A nanobody against ribosomal protein L29 from Silvanigrellales

The site on this target, 50S ribosomal protein L29 from Silvanigrellales, posed a problem of mixed chemistry. Along a largely helical surface, aspartates and lysines lay among leucines and isoleucines. A binder had to cover the nonpolar patches without stranding the neighbouring charges, which are costly to take out of water unless they gain a partner. All structures and binding outcomes described here were computed, not measured.

Target sequence: MSKLEILKKRKEEIENTLNNLQKLFDARNAFLANYERLAFERVIKKKRTLLNVSNNKRVNFMRRLTKSSDMEMKKSRLCIFYLNSRKLHLIKTLDDIKAELDILQTTGNNFVPNE

Starting nanobody: QVQLQESGGGLVQPGGSLRLSCAASGFTLGTAYNRWYRQAPGEEREFVAFIRSFTGRTNYADSVKGRFTISRDNGKNTLYLQMNSLKPEDTAVYFCVAELYNGSPSWGQGTQVTVSS

Residues are numbered sequentially along each chain, without an antibody numbering scheme. Every substitution was in the binder, and each mutant was made from and compared with the parent sequence, meaning the best design up to that point.

E99L with Y101L, both in CDR3, was predicted to bind more weakly than the parent sequence. Binder E99 had formed a salt bridge with target K98, though it also lay near the like charge of E15. Binder Y101 had rested against target L18, K87 and I91 and hydrogen bonded to Q22. Leucine could supply neither polar interaction, and the mutant could not be placed reliably on the target. This pair alone did not show which change was responsible.

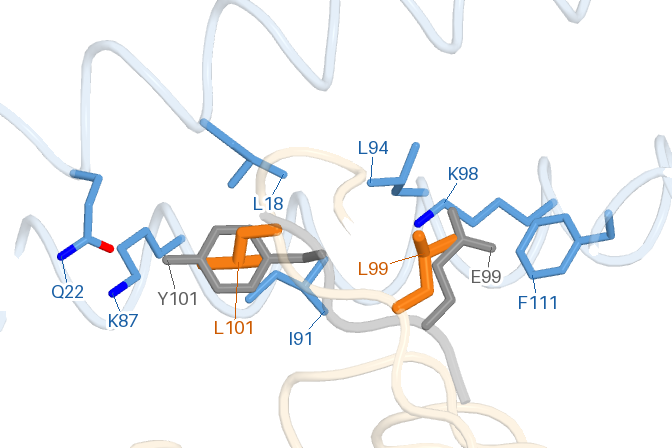
E99L and Y101L near target L18, Q22, I91 and K98, with old side chains in gray, new ones in orange and target residues in blue. In every panel, a dashed line is a polar contact in that particular model; some don't hold up in repeat predictions, and the text doesn't count them.

R35Y, in CDR1, weakened predicted affinity for the target. Binder R35 had lain against target D102 and formed a salt bridge with it. Tyrosine can donate a hydrogen bond but has no positive charge to offer a carboxylate. No dependable pose emerged, plausibly because that charge pairing was gone.

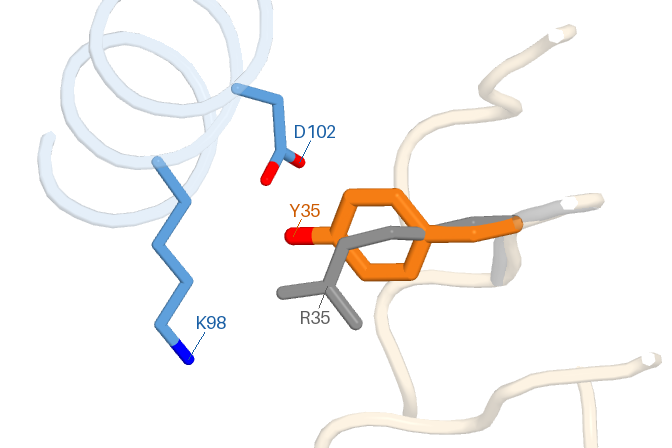
R35Y laid onto the parent's pose, beside target K98 and D102.

In this binder, F50K reduced predicted binding. The phenylalanine, in CDR2, had made a nonpolar contact with target A99, and the mutant's placement was uncertain. A lysine might seem suited to the nearby target acids, but a long, charged side chain may have fitted poorly so close to the helix and to the binder's own arginines.

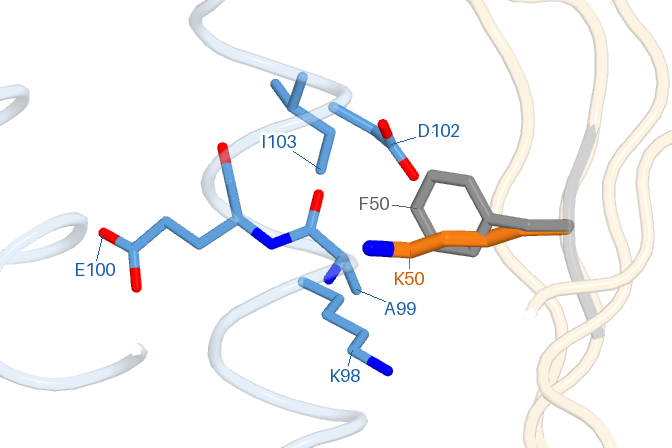
F50K laid onto the parent's pose, with target K98, A99, E100, D102 and I103.

The binder bearing E99L alone was predicted to engage the target less tightly than the parent sequence did, and it found no well-defined pose. Leucine removed both the possible repulsion from target E15 and the salt bridge to K98. The outcome suggested that the bridge was worth more than the repulsion cost.

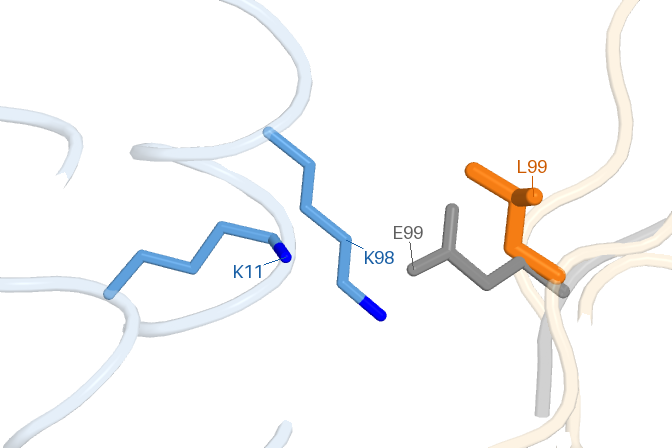
E99L laid onto the parent's pose, near target K11 and K98.

S53E, in CDR2, came out weaker than the parent sequence in the prediction. Binder S53 had hydrogen bonded to target D95 through both its backbone and its hydroxyl. Glutamate would put a longer, negatively charged group next to that aspartate in place of a small donor, a likely reason why the mutant had no convincing placement.

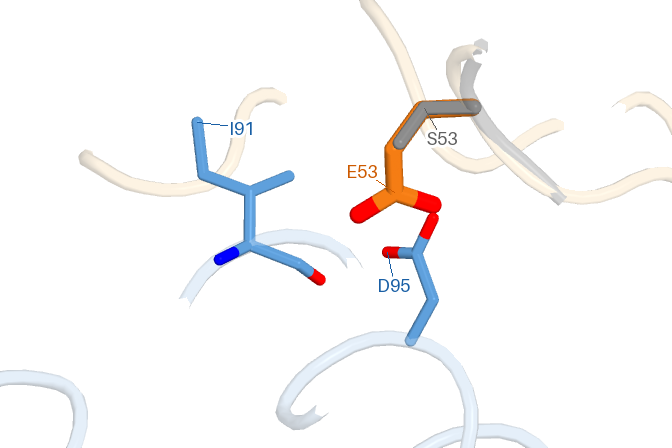
S53E laid onto the parent's pose, beside target I91 and D95.

R35L lowered computed affinity and left the binding geometry unresolved. Leucine retained some of arginine's hydrocarbon character but could not form the salt bridge to target D102. Since an aromatic and an aliphatic replacement had both done worse, the charge appeared to be what mattered.

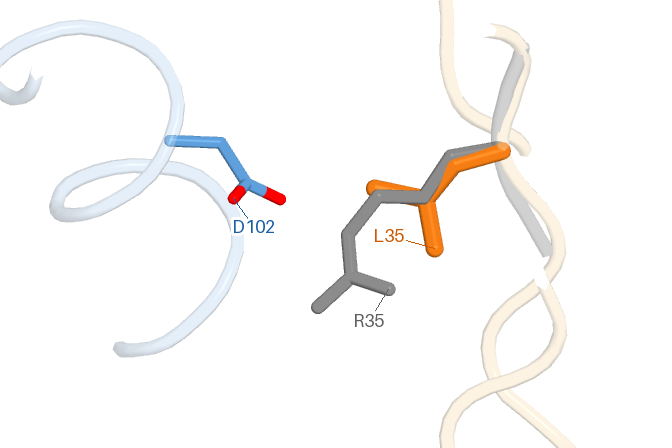
R35L laid onto the parent's pose, next to target D102.

On its own, Y101L reduced the modelled binding. Leucine might have been expected to suit target L18 and I91, but it gave up the tyrosine's ring and hydrogen bond to Q22, and no trustworthy pose was found. Hydrophobicity was evidently not enough here. Each half of the earlier double mutant had now proved unfavourable separately.

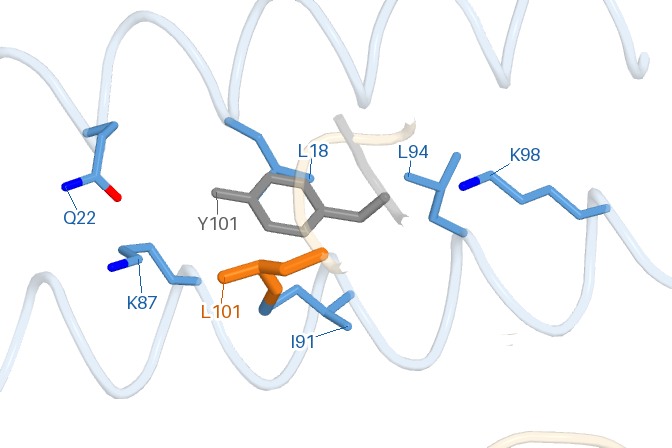
Y101L among target L18, Q22, K87, I91, L94 and K98.

With Y33T in CDR1, the binder was expected to hold the target less tightly than the parent sequence did. Binder Y33 had lain against target D95 and K98 while hydrogen bonding to D102 and the backbone of A99. Threonine kept a hydroxyl, but probably on too short a side chain to span these turns of the helix. The mutant could not be positioned with confidence.

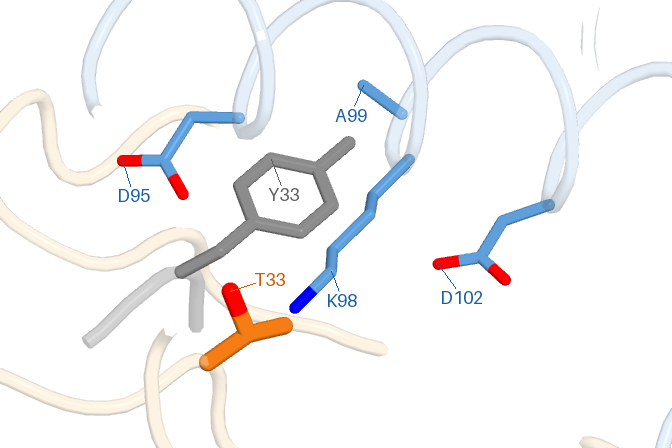
Y33T opposite target D95, K98, A99 and D102.

S53R with P105K gave weaker predicted binding than the parent sequence, with no reliable pose. Binder S53 had been hydrogen bonded to target D95, whereas P105, in CDR3, had made no persistent contact. Arginine matched the aspartate in charge but may have been too large for a place so near the helix. The accompanying lysine meant that the loss could not be assigned to either substitution.

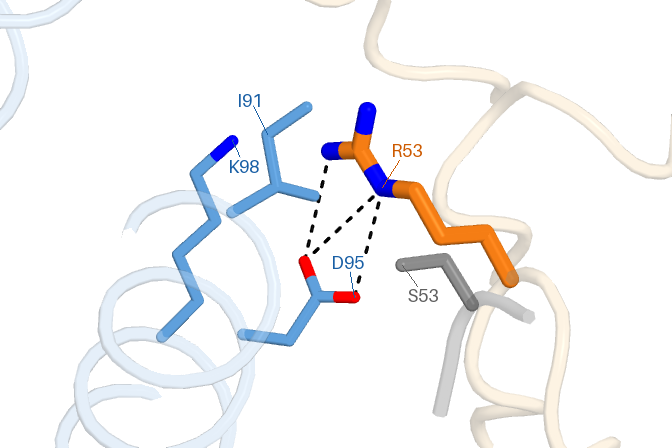
S53R near target I91, D95 and K98.

P105A improved predicted affinity for the target. Where the proline had made no lasting contact, the alanine only grazed target P113 and N114. The pose shifted, however, and binder R52 gained a salt bridge with target D95 and closer contact with D96 and A99. Removing proline's backbone constraint may have let CDR3 relax and the whole binder reseat, so the benefit was probably indirect. This mutant became the parent sequence.

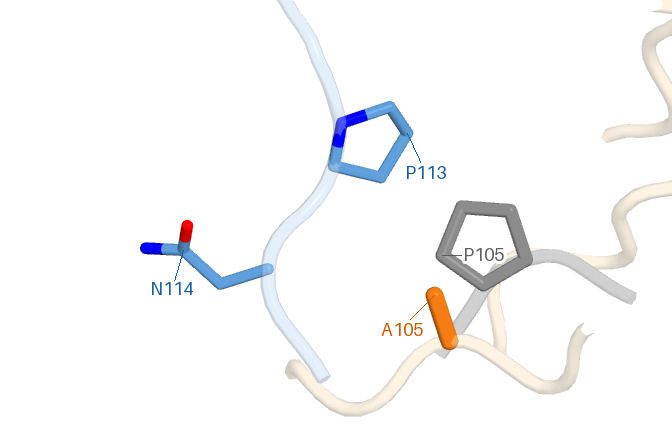
P105A beside target P113 and N114.

In this background, Y101R sharply reduced predicted binding. The tyrosine had still covered target L18 and I91 and hydrogen bonded to Q22, while the arginine mutant had no settled pose. A positive charge was probably a poor match for a nonpolar patch bordered by target K87 and K98.

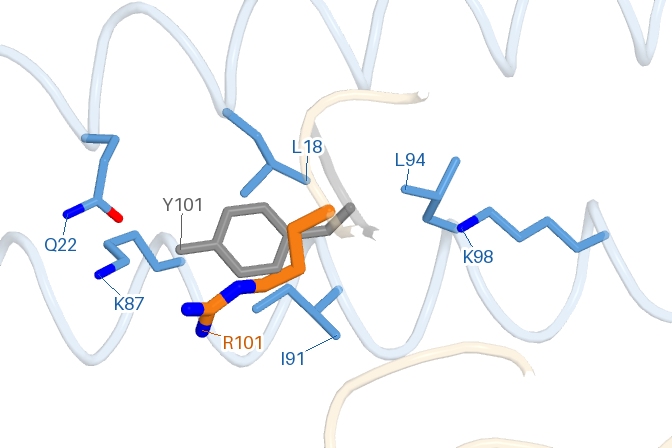
Y101R with target L18, Q22, K87, I91, L94 and K98.

The binder bearing F50N was predicted to engage the target far more tightly than the parent sequence did. In the shifted pose, binder F50 had pressed against target A99, D102 and I103. Asparagine traded those contacts for a hydrogen bond to D102, and binder framework residue F47 came into contact with the same aspartate. Binder Y33 lost its packing against D102, and R52 lost its salt bridge to D95 and its packing against D96, yet the balance was strongly favourable. A small neutral donor apparently served this carboxylate better than a bulky ring. The earlier result with lysine suggested that polarity alone was insufficient. F50N was carried forward.

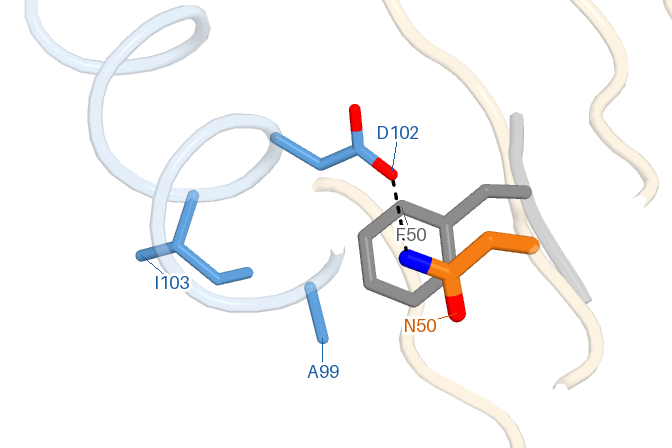
F50N facing target A99, D102 and I103.

R35F with G103Y was far weaker than the parent sequence by prediction, and its pose was undetermined. Phenylalanine removed the salt bridge to target D102, while tyrosine added bulk in CDR3 where glycine had only brushed target E15 and N114. The loss agreed with the other replacements of binder R35, although G103Y could also have contributed.

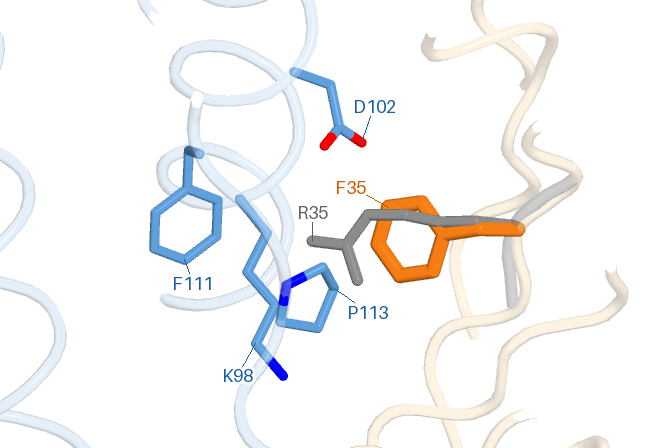
R35F laid onto the parent's pose, with target K98, D102, F111 and P113.

S104L, in CDR3, left computed affinity about as it was. The serine had made only a glancing contact with target N114, and the leucine made no consistent contact at all. The added hydrocarbon seemed to find nothing to cover, and the parent sequence kept its serine.

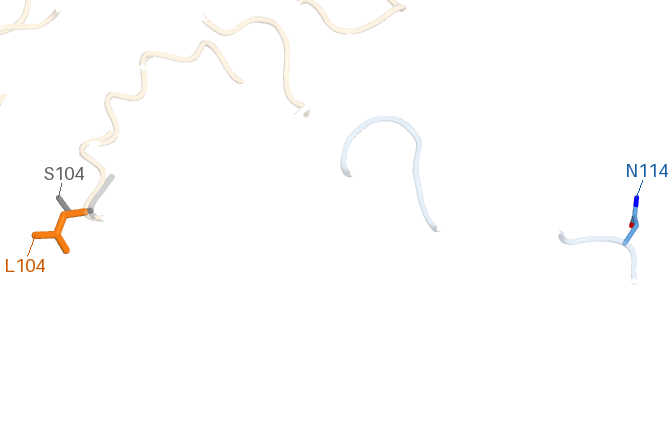
S104L near target N114.

Together, L100F and Y101N boosted predicted binding. Binder position 100 skimmed target K98 both as leucine and as phenylalanine. At binder position 101, asparagine retained contact with target L18 and I91 but lost the hydrogen bond to Q22, which was therefore dispensable in this background. The contacts did not explain the gain, and neither substitution was tested alone. Both entered the parent sequence.

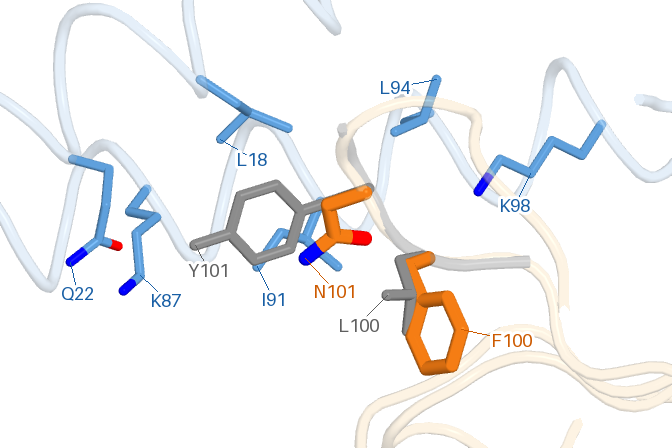
L100F and Y101N near target L18, Q22, I91 and K98.

The binder bearing Y33G was predicted to engage the target far less tightly than the parent sequence did, without any clear pose. Glycine removed the ring that had covered target D95, K98 and A99, along with the hydrogen bonds to D102 and the A99 backbone. As with threonine, the result pointed to a need for tyrosine's reach and surface.

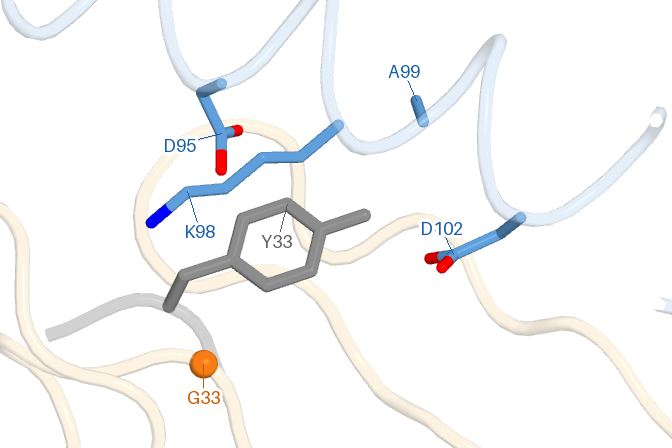
Y33G opposite target D95, K98, A99 and D102.

E99Y was modelled as much weaker than the parent sequence. By this stage binder E99 formed salt bridges with both target K11 and K98, while remaining near E15. Tyrosine could balance neither lysine's charge, and the mutant could not be located reliably on the target. Together with the leucine result, this argued for keeping an acid here.

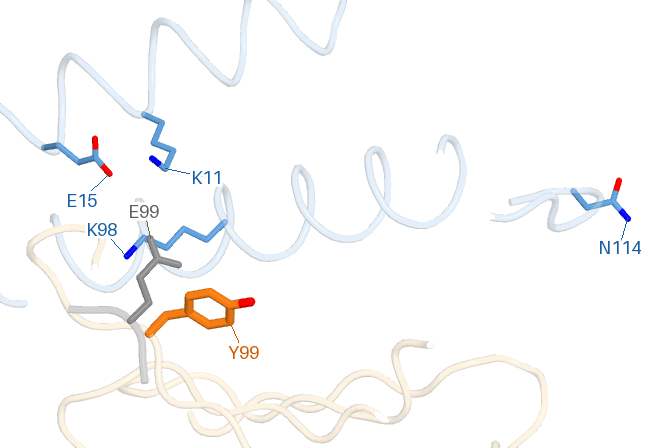
E99Y among target K11, E15, K98 and N114.

R57Y, in CDR2, made no appreciable difference to predicted affinity. Binder R57 had formed a salt bridge with target D96 in the starting design, but in the current pose it only just reached that residue. The tyrosine had no regular contact, so little was apparently lost or gained. The substitution was not kept.

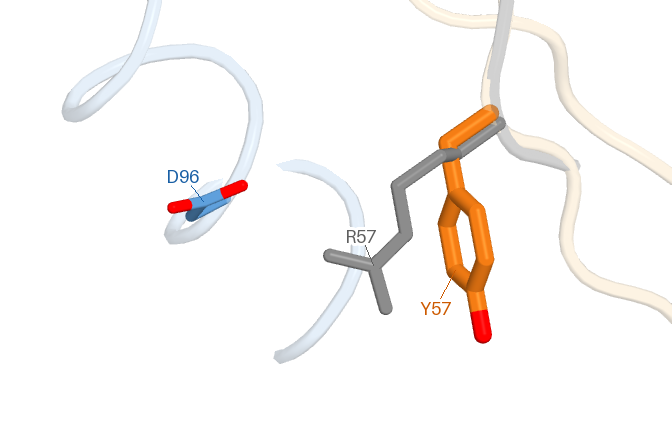
R57Y near target D96.

In the current parent sequence, R35Y greatly reduced predicted binding. This time a pose was obtained, with the tyrosine against target P113 and the salt bridge to D102 gone. Binder Y37 gained a hydrogen bond to target Q105 and contact with V112, and binder Y33 packed against D102. Meanwhile binder Y33 lost its packing with target A99, F47 left D102, and the S53 backbone lost its hydrogen bond to D95. The new contacts evidently did not make up for the weakened hold on the helix, even with N50 in the sequence.

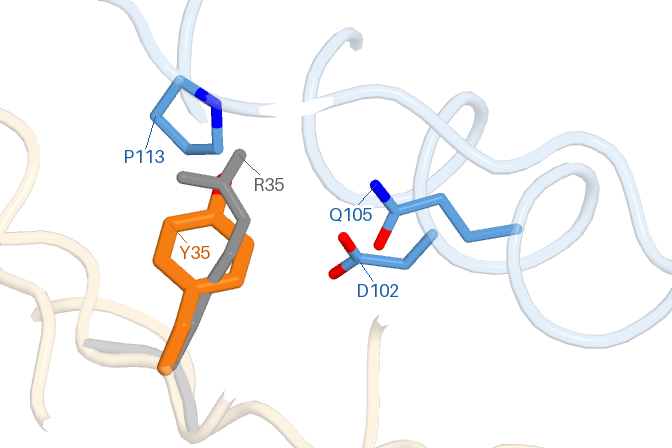
R35Y with target D102, Q105 and P113, the old binder laid onto the new pose.

The best design overall carried F50N, L100F, Y101N and P105A. It was predicted to bind far better than the starting nanobody, although its modelled interface was only moderately confident.

Final sequence: QVQLQESGGGLVQPGGSLRLSCAASGFTLGTAYNRWYRQAPGEEREFVANIRSFTGRTNYADSVKGRFTISRDNGKNTLYLQMNSLKPEDTAVYFCVAEFNNGSASWGQGTQVTVSS

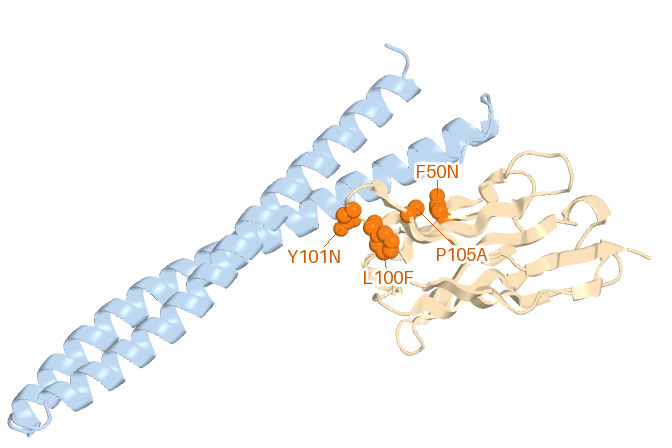
The whole final complex, with the target in pale blue, the binder in pale orange and side chains that differ from the start as orange spheres.

The predictions favoured a binder organised around target D102, with a positive charge from R35, hydrogen bonds from Y33 and the small neutral N50, and F47 alongside. Binder Y33 appeared to need its full aromatic side chain to span the helix. The small donor S53 suited target D95, and the acidic E99 suited target K11 and K98. Binder R52 paired with target D96, and F54 covered target L88 and I91, though neither was varied. In CDR3, alanine was preferred to proline at 105, and asparagine at 101 was favoured in combination with F100. Binder positions 57 and 104 offered little in the substitutions tried. The predictions argued against removing the charge at binder 35 or 99, shrinking Y33, or introducing lysine at 50, glutamate at 53, or leucine or arginine at 101.